Designing a nanobody against a Linum tenue protein

The target is the pectinesterase inhibitor domain-containing protein from Linum tenue: MEDLVGVSMKLTARNATRIVKRISRMLITRGAAMDPYCRHALGDCLELYADAKGELNDAAKDVFEYRDCFKANVEVSAAMDSASTCEDGFRERRYRSGHPLAVENEVFFRLTAVLLSFINMLHYN

The starting nanobody, numbered sequentially along the chain: QVKLQESGGGLVQPGESLTLSCAVSVRGGSIDEMGWYRQAPGKQREMVASINDYFTPLYLDSVKGRFTVSRDNTKNTVKLQMNSLKPEDTAIYYCNADIAEGEDSYDYWGQGTQVTVSS

Every structure and binding effect described here is a computational prediction, not a measurement.

1. Is there any binding penalty from changing the binder's Leu58 to His and Asp98 to Ser? Prediction: Yes, a large one. In the starting design, Leu58 in CDR2 rests against the target's Arg22, Arg25 and Met26, while Asp98 in CDR3 forms salt bridges with target Lys21 and Arg25. The variant has no reliable pose. Histidine is more polar than leucine and serine lacks the negative charge, so either could be responsible. The starting design remains the incumbent.

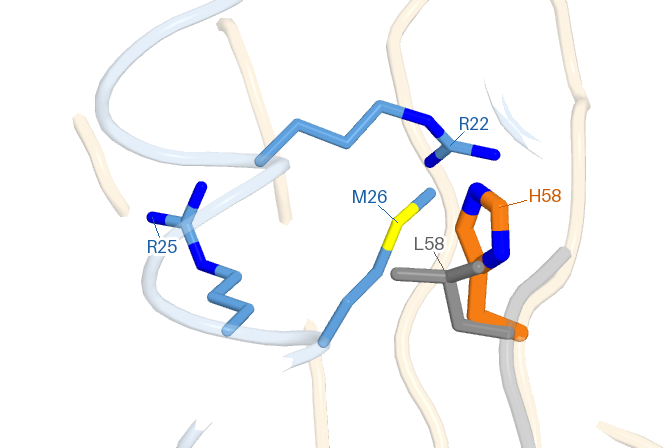
Leu58 to His, laid onto the earlier pose near target Arg22, Arg25 and Met26, with the old side chain gray, the new one orange and target residues blue. Only one of the repeated predictions is pictured each time, with dashes for its possible hydrogen bonds; a bond that most other predictions lack is treated as absent in the text.

2. Does changing Asp32 to Glu and Asp98 to Glu reduce binding to the target? Prediction: Yes, it reduces it. Asp32 in CDR1 pairs with the target's Arg14 and Arg18, and Asp98 with its Lys21 and Arg25. Both substitutions keep the charge but lengthen the side chain, and the variant cannot be placed with confidence. Reach may matter as well as charge at one or both sites. Neither is kept.

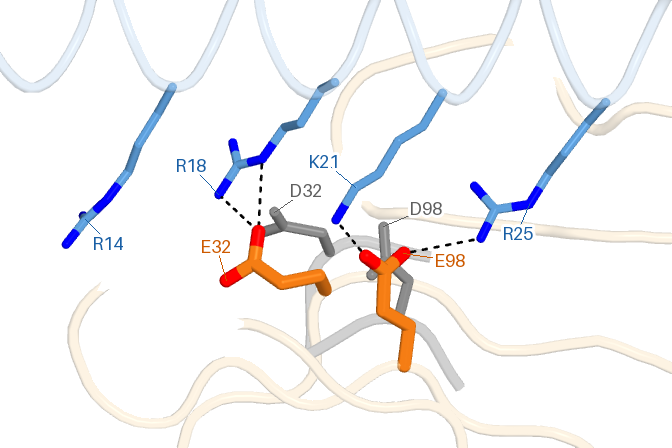
Asp32 to Glu and Asp98 to Glu, with target Arg14, Arg18, Lys21 and Arg25.

3. If we introduced Asp32 to Trp and Thr56 to Ser, should we expect the binder to improve? Prediction: No, expect a decline. Tryptophan removes the charge that pairs with target Arg14 and Arg18. Thr56 in CDR2 hydrogen-bonds to target Arg22 through the backbone, which serine could also do in principle. With no dependable pose for the variant, the cause stays open, and the incumbent stands.

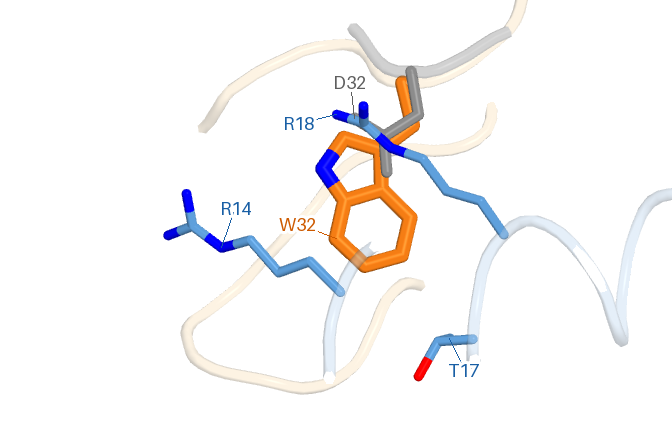
Asp32 to Trp, with target Arg14, Thr17 and Arg18.

4. Do Thr56 to Gln and Ala100 to Gly bring about stronger binding than the incumbent's? Prediction: Yes, much stronger. Gln56 retains the backbone hydrogen bond to target Arg22, while Gly100 in CDR3 only grazes target Arg14, which alanine lay against. Elsewhere, binder Asp53 gains a salt bridge to target Arg18, and framework residues Met47 and Asp61 meet target Ile28 and Arg30, respectively. Binder Tyr54 leaves target Arg18, and binder Phe55 leaves target Arg22 and Val103. The benefit may come from this resettling, since contacts at the substituted sites do not explain it. Both substitutions enter the new incumbent.

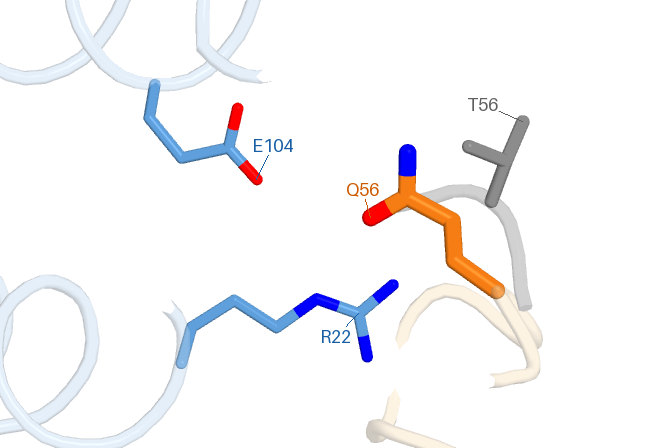
Thr56 to Gln, with target Arg22 and Glu104.

5. Can you tell whether Ser30 to Arg with Asp32 to Trp improves or worsens binding? Prediction: It worsens it. Ser30 in CDR1 hydrogen-bonds to target Arg14, whereas its replacement puts a positive charge near target Arg18. Trp32 lies against both target arginines but cannot make aspartate's salt bridges. Trading attraction for repulsion plausibly hurts on this basic surface, though each substitution's share is unknown. Both are dropped.

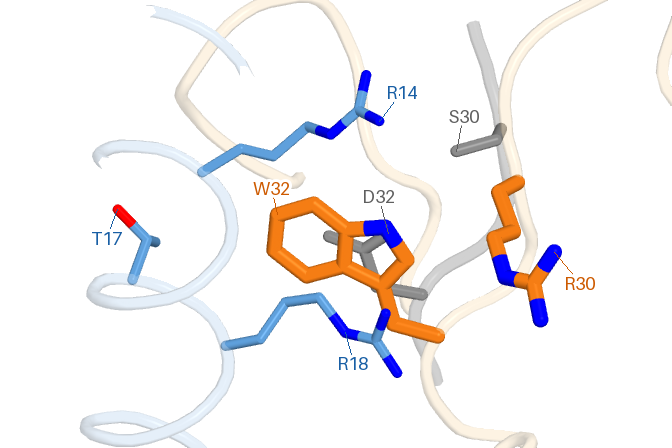
Ser30 to Arg and Asp32 to Trp, with target Arg14, Thr17 and Arg18.

6. Is the nanobody a worse binder than the incumbent after Glu103 to Tyr and Ser105 to Val? Prediction: No, it binds better. In CDR3, Glu103 makes a backbone hydrogen bond to target Thr17, and Ser105 hydrogen-bonds to target Lys21. Tyr103 instead nestles against the target's Met9, Lys10 and Ala60, and Val105 against its Arg14, Thr17 and Lys21. Lysine and arginine have hydrocarbon stems that suit nonpolar neighbors. The added packing appears to outweigh the lost polar contacts, including salt bridges from binder Asp32 to target Arg14 and from binder Asp98 to target Lys21. This variant becomes the incumbent.

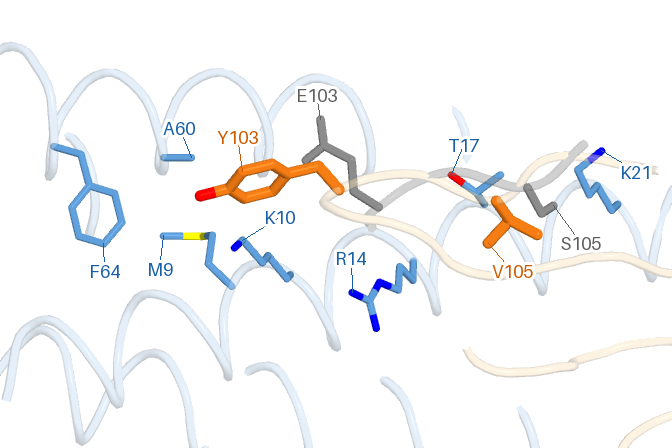
Glu103 to Tyr and Ser105 to Val, with target Met9, Lys10, Arg14, Thr17, Lys21 and Ala60.

7. Is there any binding penalty from Asp53 to Asn and Tyr59 to Phe? Prediction: None, and no bonus either. In CDR2, Asn53 gives up aspartate's salt bridge to target Arg18 and finds no lasting partner. Binder residue 59 merely brushes target Thr29 with or without its hydroxyl. That salt bridge seems dispensable here, and the incumbent is unchanged.

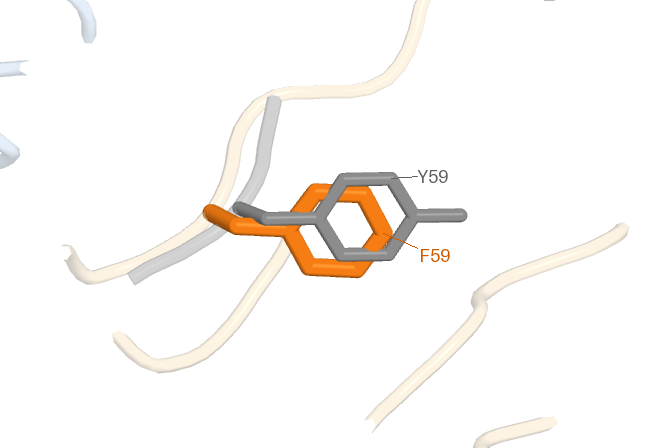
Tyr59 to Phe, with no target residue close enough to be drawn.

8. Does changing Asn52 to Ser and Val105 to Ala reduce binding? Prediction: Yes, sharply. Asn52 in CDR2 sits against target Arg22, but serine only skims target Arg18. Ala105 makes a backbone hydrogen bond to target Lys21 in place of valine's packing on target Arg14, Thr17 and Lys21. The binder shifts, and although new contacts form, its Glu33 and Met47 stop packing against target Arg25. The smaller side chains probably fill the interface less well. Neither is carried forward.

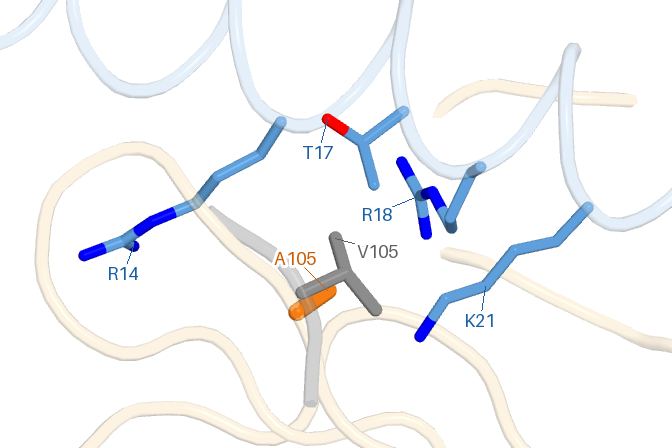
Val105 to Ala, with target Arg14, Thr17, Arg18 and Lys21.

9. If we introduced Glu33 to Trp and Gln56 to Glu, should we expect an improvement? Prediction: No, expect a steep decline. Glu33 in CDR1 lies against target Arg22 and Arg25 and forms a salt bridge with Arg22, while Gln56 holds the backbone hydrogen bond to that same arginine. No trustworthy pose emerges for the variant. Replacing a well-paired acid with a bulky ring could be costly, but so could the new charge at binder position 56. The incumbent stays.

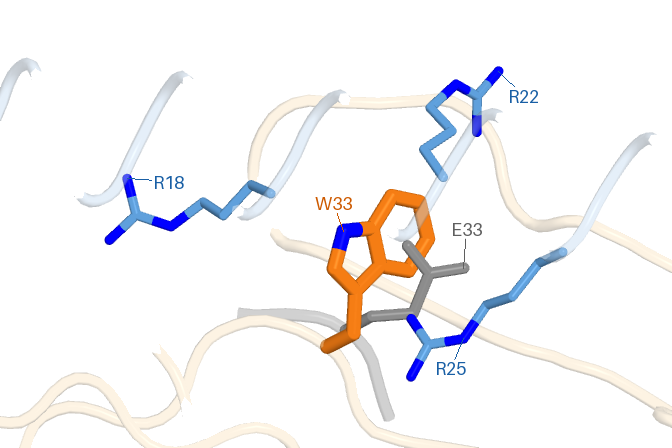
Glu33 to Trp, with target Arg18, Arg22 and Arg25.

10. Do Tyr54 to Arg and Gly100 to Asp give stronger binding than the incumbent's? Prediction: No, binding roughly matches it. Arg54 in CDR2 preserves tyrosine's contact with target Val103 and adds a salt bridge to target Glu104. Asp100 presses on target Arg14, which glycine hardly reaches, and pairs with target Arg18. The new charge pairs bring no net gain, perhaps because they must compete with water. Neither substitution is adopted.

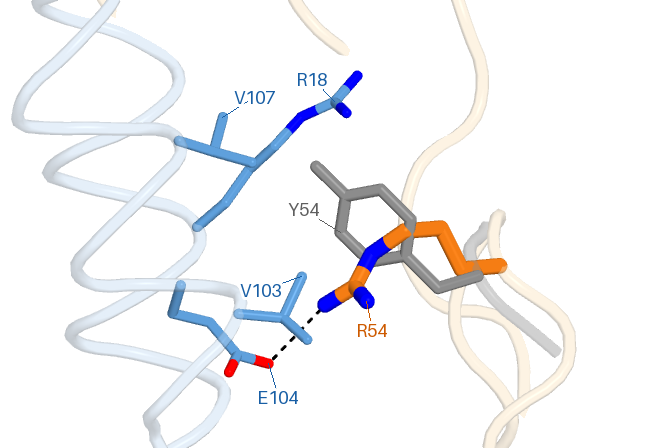
Tyr54 to Arg, with target Arg18, Val103, Glu104 and Val107.

11. Do Ser50 to Thr and Asp104 to Gln improve or worsen binding? Prediction: They worsen it. Binder position 50 in CDR2 stays at the fringe of target Arg22 and Arg25. Asp104 in CDR3 has a hydrogen bond to target Thr17 and a salt bridge to target Lys53, and neutral Gln104 loses both, just grazing target Arg14. That loss is the likelier cause, though it is not tested alone. The incumbent is retained.

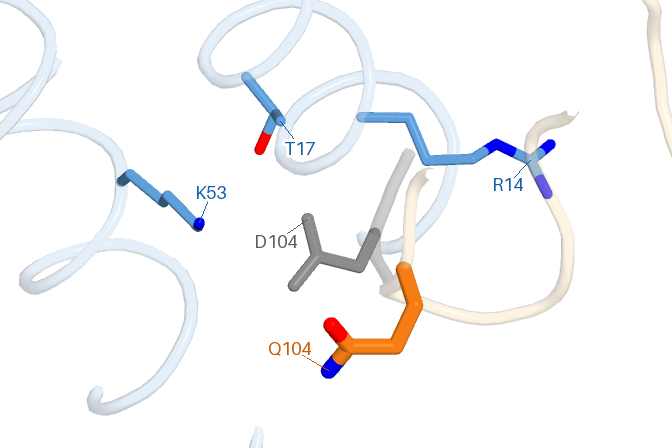
Asp104 to Gln, with target Arg14, Thr17 and Lys53.

12. Is the nanobody a worse binder after Phe55 to Gly and Asp104 to Gly? Prediction: Yes, it binds far worse. Phe55 in CDR2 has no persistent target contact in the incumbent, whereas Asp104 engages target Thr17 and Lys53. The variant's pose is uncertain. Removing the acid again is a plausible cause, and the glycines may also loosen both loops. Both are discarded.

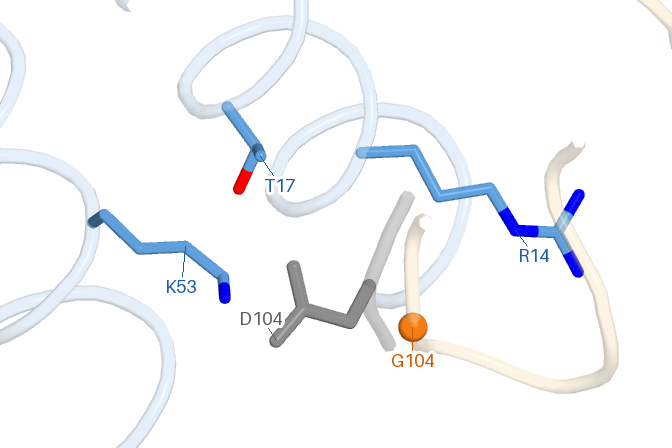
Asp104 to Gly, laid onto the earlier pose, with target Arg14, Thr17 and Lys53.

13. Is there any binding penalty from Gln56 to Glu and Tyr103 to Ile? Prediction: Yes, a heavy one. Glu56 keeps the backbone hydrogen bond to target Arg22. Ile103 touches target Lys10 and Ala13 but loses the ring's contacts with target Met9 and Ala60. Binder Phe55 returns to the interface, while binder Glu33 and Asn52 stop packing on target Arg22. Isoleucine may be too short for its site, but Glu56 appears in both this decline and variant 9, so it is also suspect. The incumbent holds.

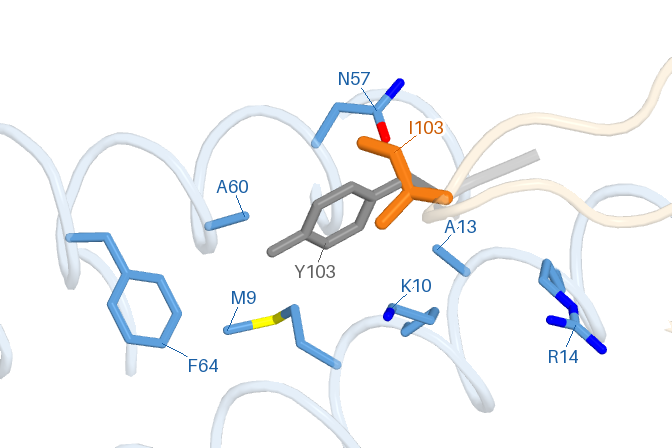
Tyr103 to Ile, with target Met9, Lys10, Ala13 and Ala60 among the surrounding residues.

14. Does changing Asn52 to Gly and Asp107 to Asn reduce binding? Prediction: Yes, greatly. Gly52 loses asparagine's contact with target Arg22, and binder Glu33 also stops packing there. Binder residue 107 in CDR3 remains peripheral, near target Lys21 as aspartate and target Arg25 as asparagine. Together with variant 8, this suggests that Asn52 helps seat the binder, although removing a negative charge near basic residues could contribute. Neither substitution is kept.

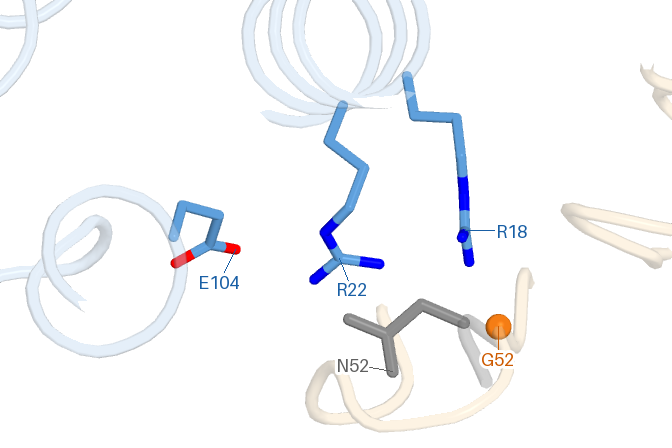
Asn52 to Gly, with target Arg18, Arg22 and Glu104.

15. If we introduced Asp32 to Tyr and Glu101 to Tyr, should we expect the binder to improve? Prediction: Yes, improvement is expected. In the incumbent, Asp32 only leans on target Arg18, whereas Tyr32 covers both target Arg14 and Arg18. Residue 101 in CDR3 makes only glancing contact with target Arg14 either way. An aromatic ring suits arginine's flat charged group, yet Trp32 makes similar contacts in variant 5, which declines. That variant also carries Arg30 and gives up salt bridges from Asp32, which may explain the difference. Both tyrosines are kept, with neither's contribution isolated.

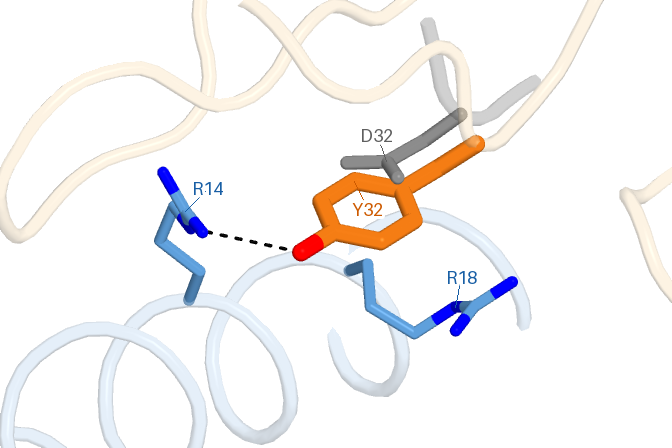
Asp32 to Tyr, with target Arg14 and Arg18.

The best design overall combines the substitutions of variants 4, 6 and 15. It has a confidently modelled interface and is predicted to bind far better than the starting nanobody: QVKLQESGGGLVQPGESLTLSCAVSVRGGSIYEMGWYRQAPGKQREMVASINDYFQPLYLDSVKGRFTVSRDNTKNTVKLQMNSLKPEDTAIYYCNADIGYGYDVYDYWGQGTQVTVSS

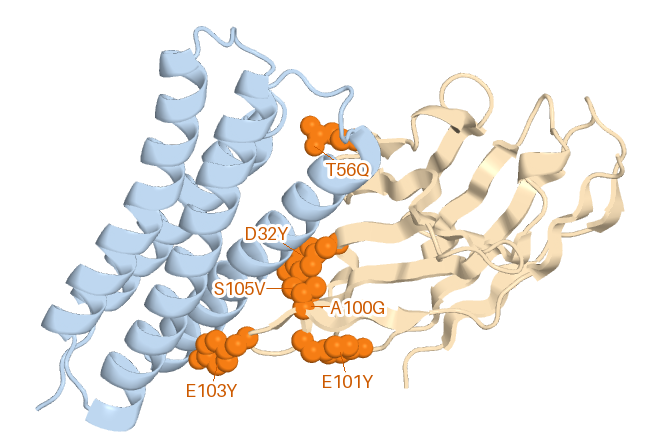
The whole final complex, with the target pale blue, the binder pale orange and side chains that differ from the start as orange spheres.

What does this target want from a binder? The predictions favor well-placed acids combined with close packing along its basic helical face, from Arg14 to Arg25. Because substitutions come in pairs, the preference at any single position is an inference.

In CDR3, they favor an aromatic Tyr103 against target Met9, Lys10 and Ala60, and a branched, nonpolar Val105 against target Arg14, Thr17, Arg18 and Lys21. Short acids suit binder positions 98 and 104, pairing with target Arg25 and Lys53, respectively. In CDR1, they favor Tyr32 over target Arg14 and Arg18, and acidic Glu33 at target Arg22. Around target Arg22 and Arg25, the binder's neutral, polar Asn52 and Gln56 and nonpolar Leu58 and Met47 complete the interface. Binder positions 53, 54, 59 and 100 appear more tolerant.

The predictions argue against a positive charge at binder position 30, smaller side chains at 52, 103 or 105, glutamate at 56, and replacing the acids at 33, 98 or 104. An extra salt bridge does not necessarily improve predicted binding, even on a surface this rich in charge.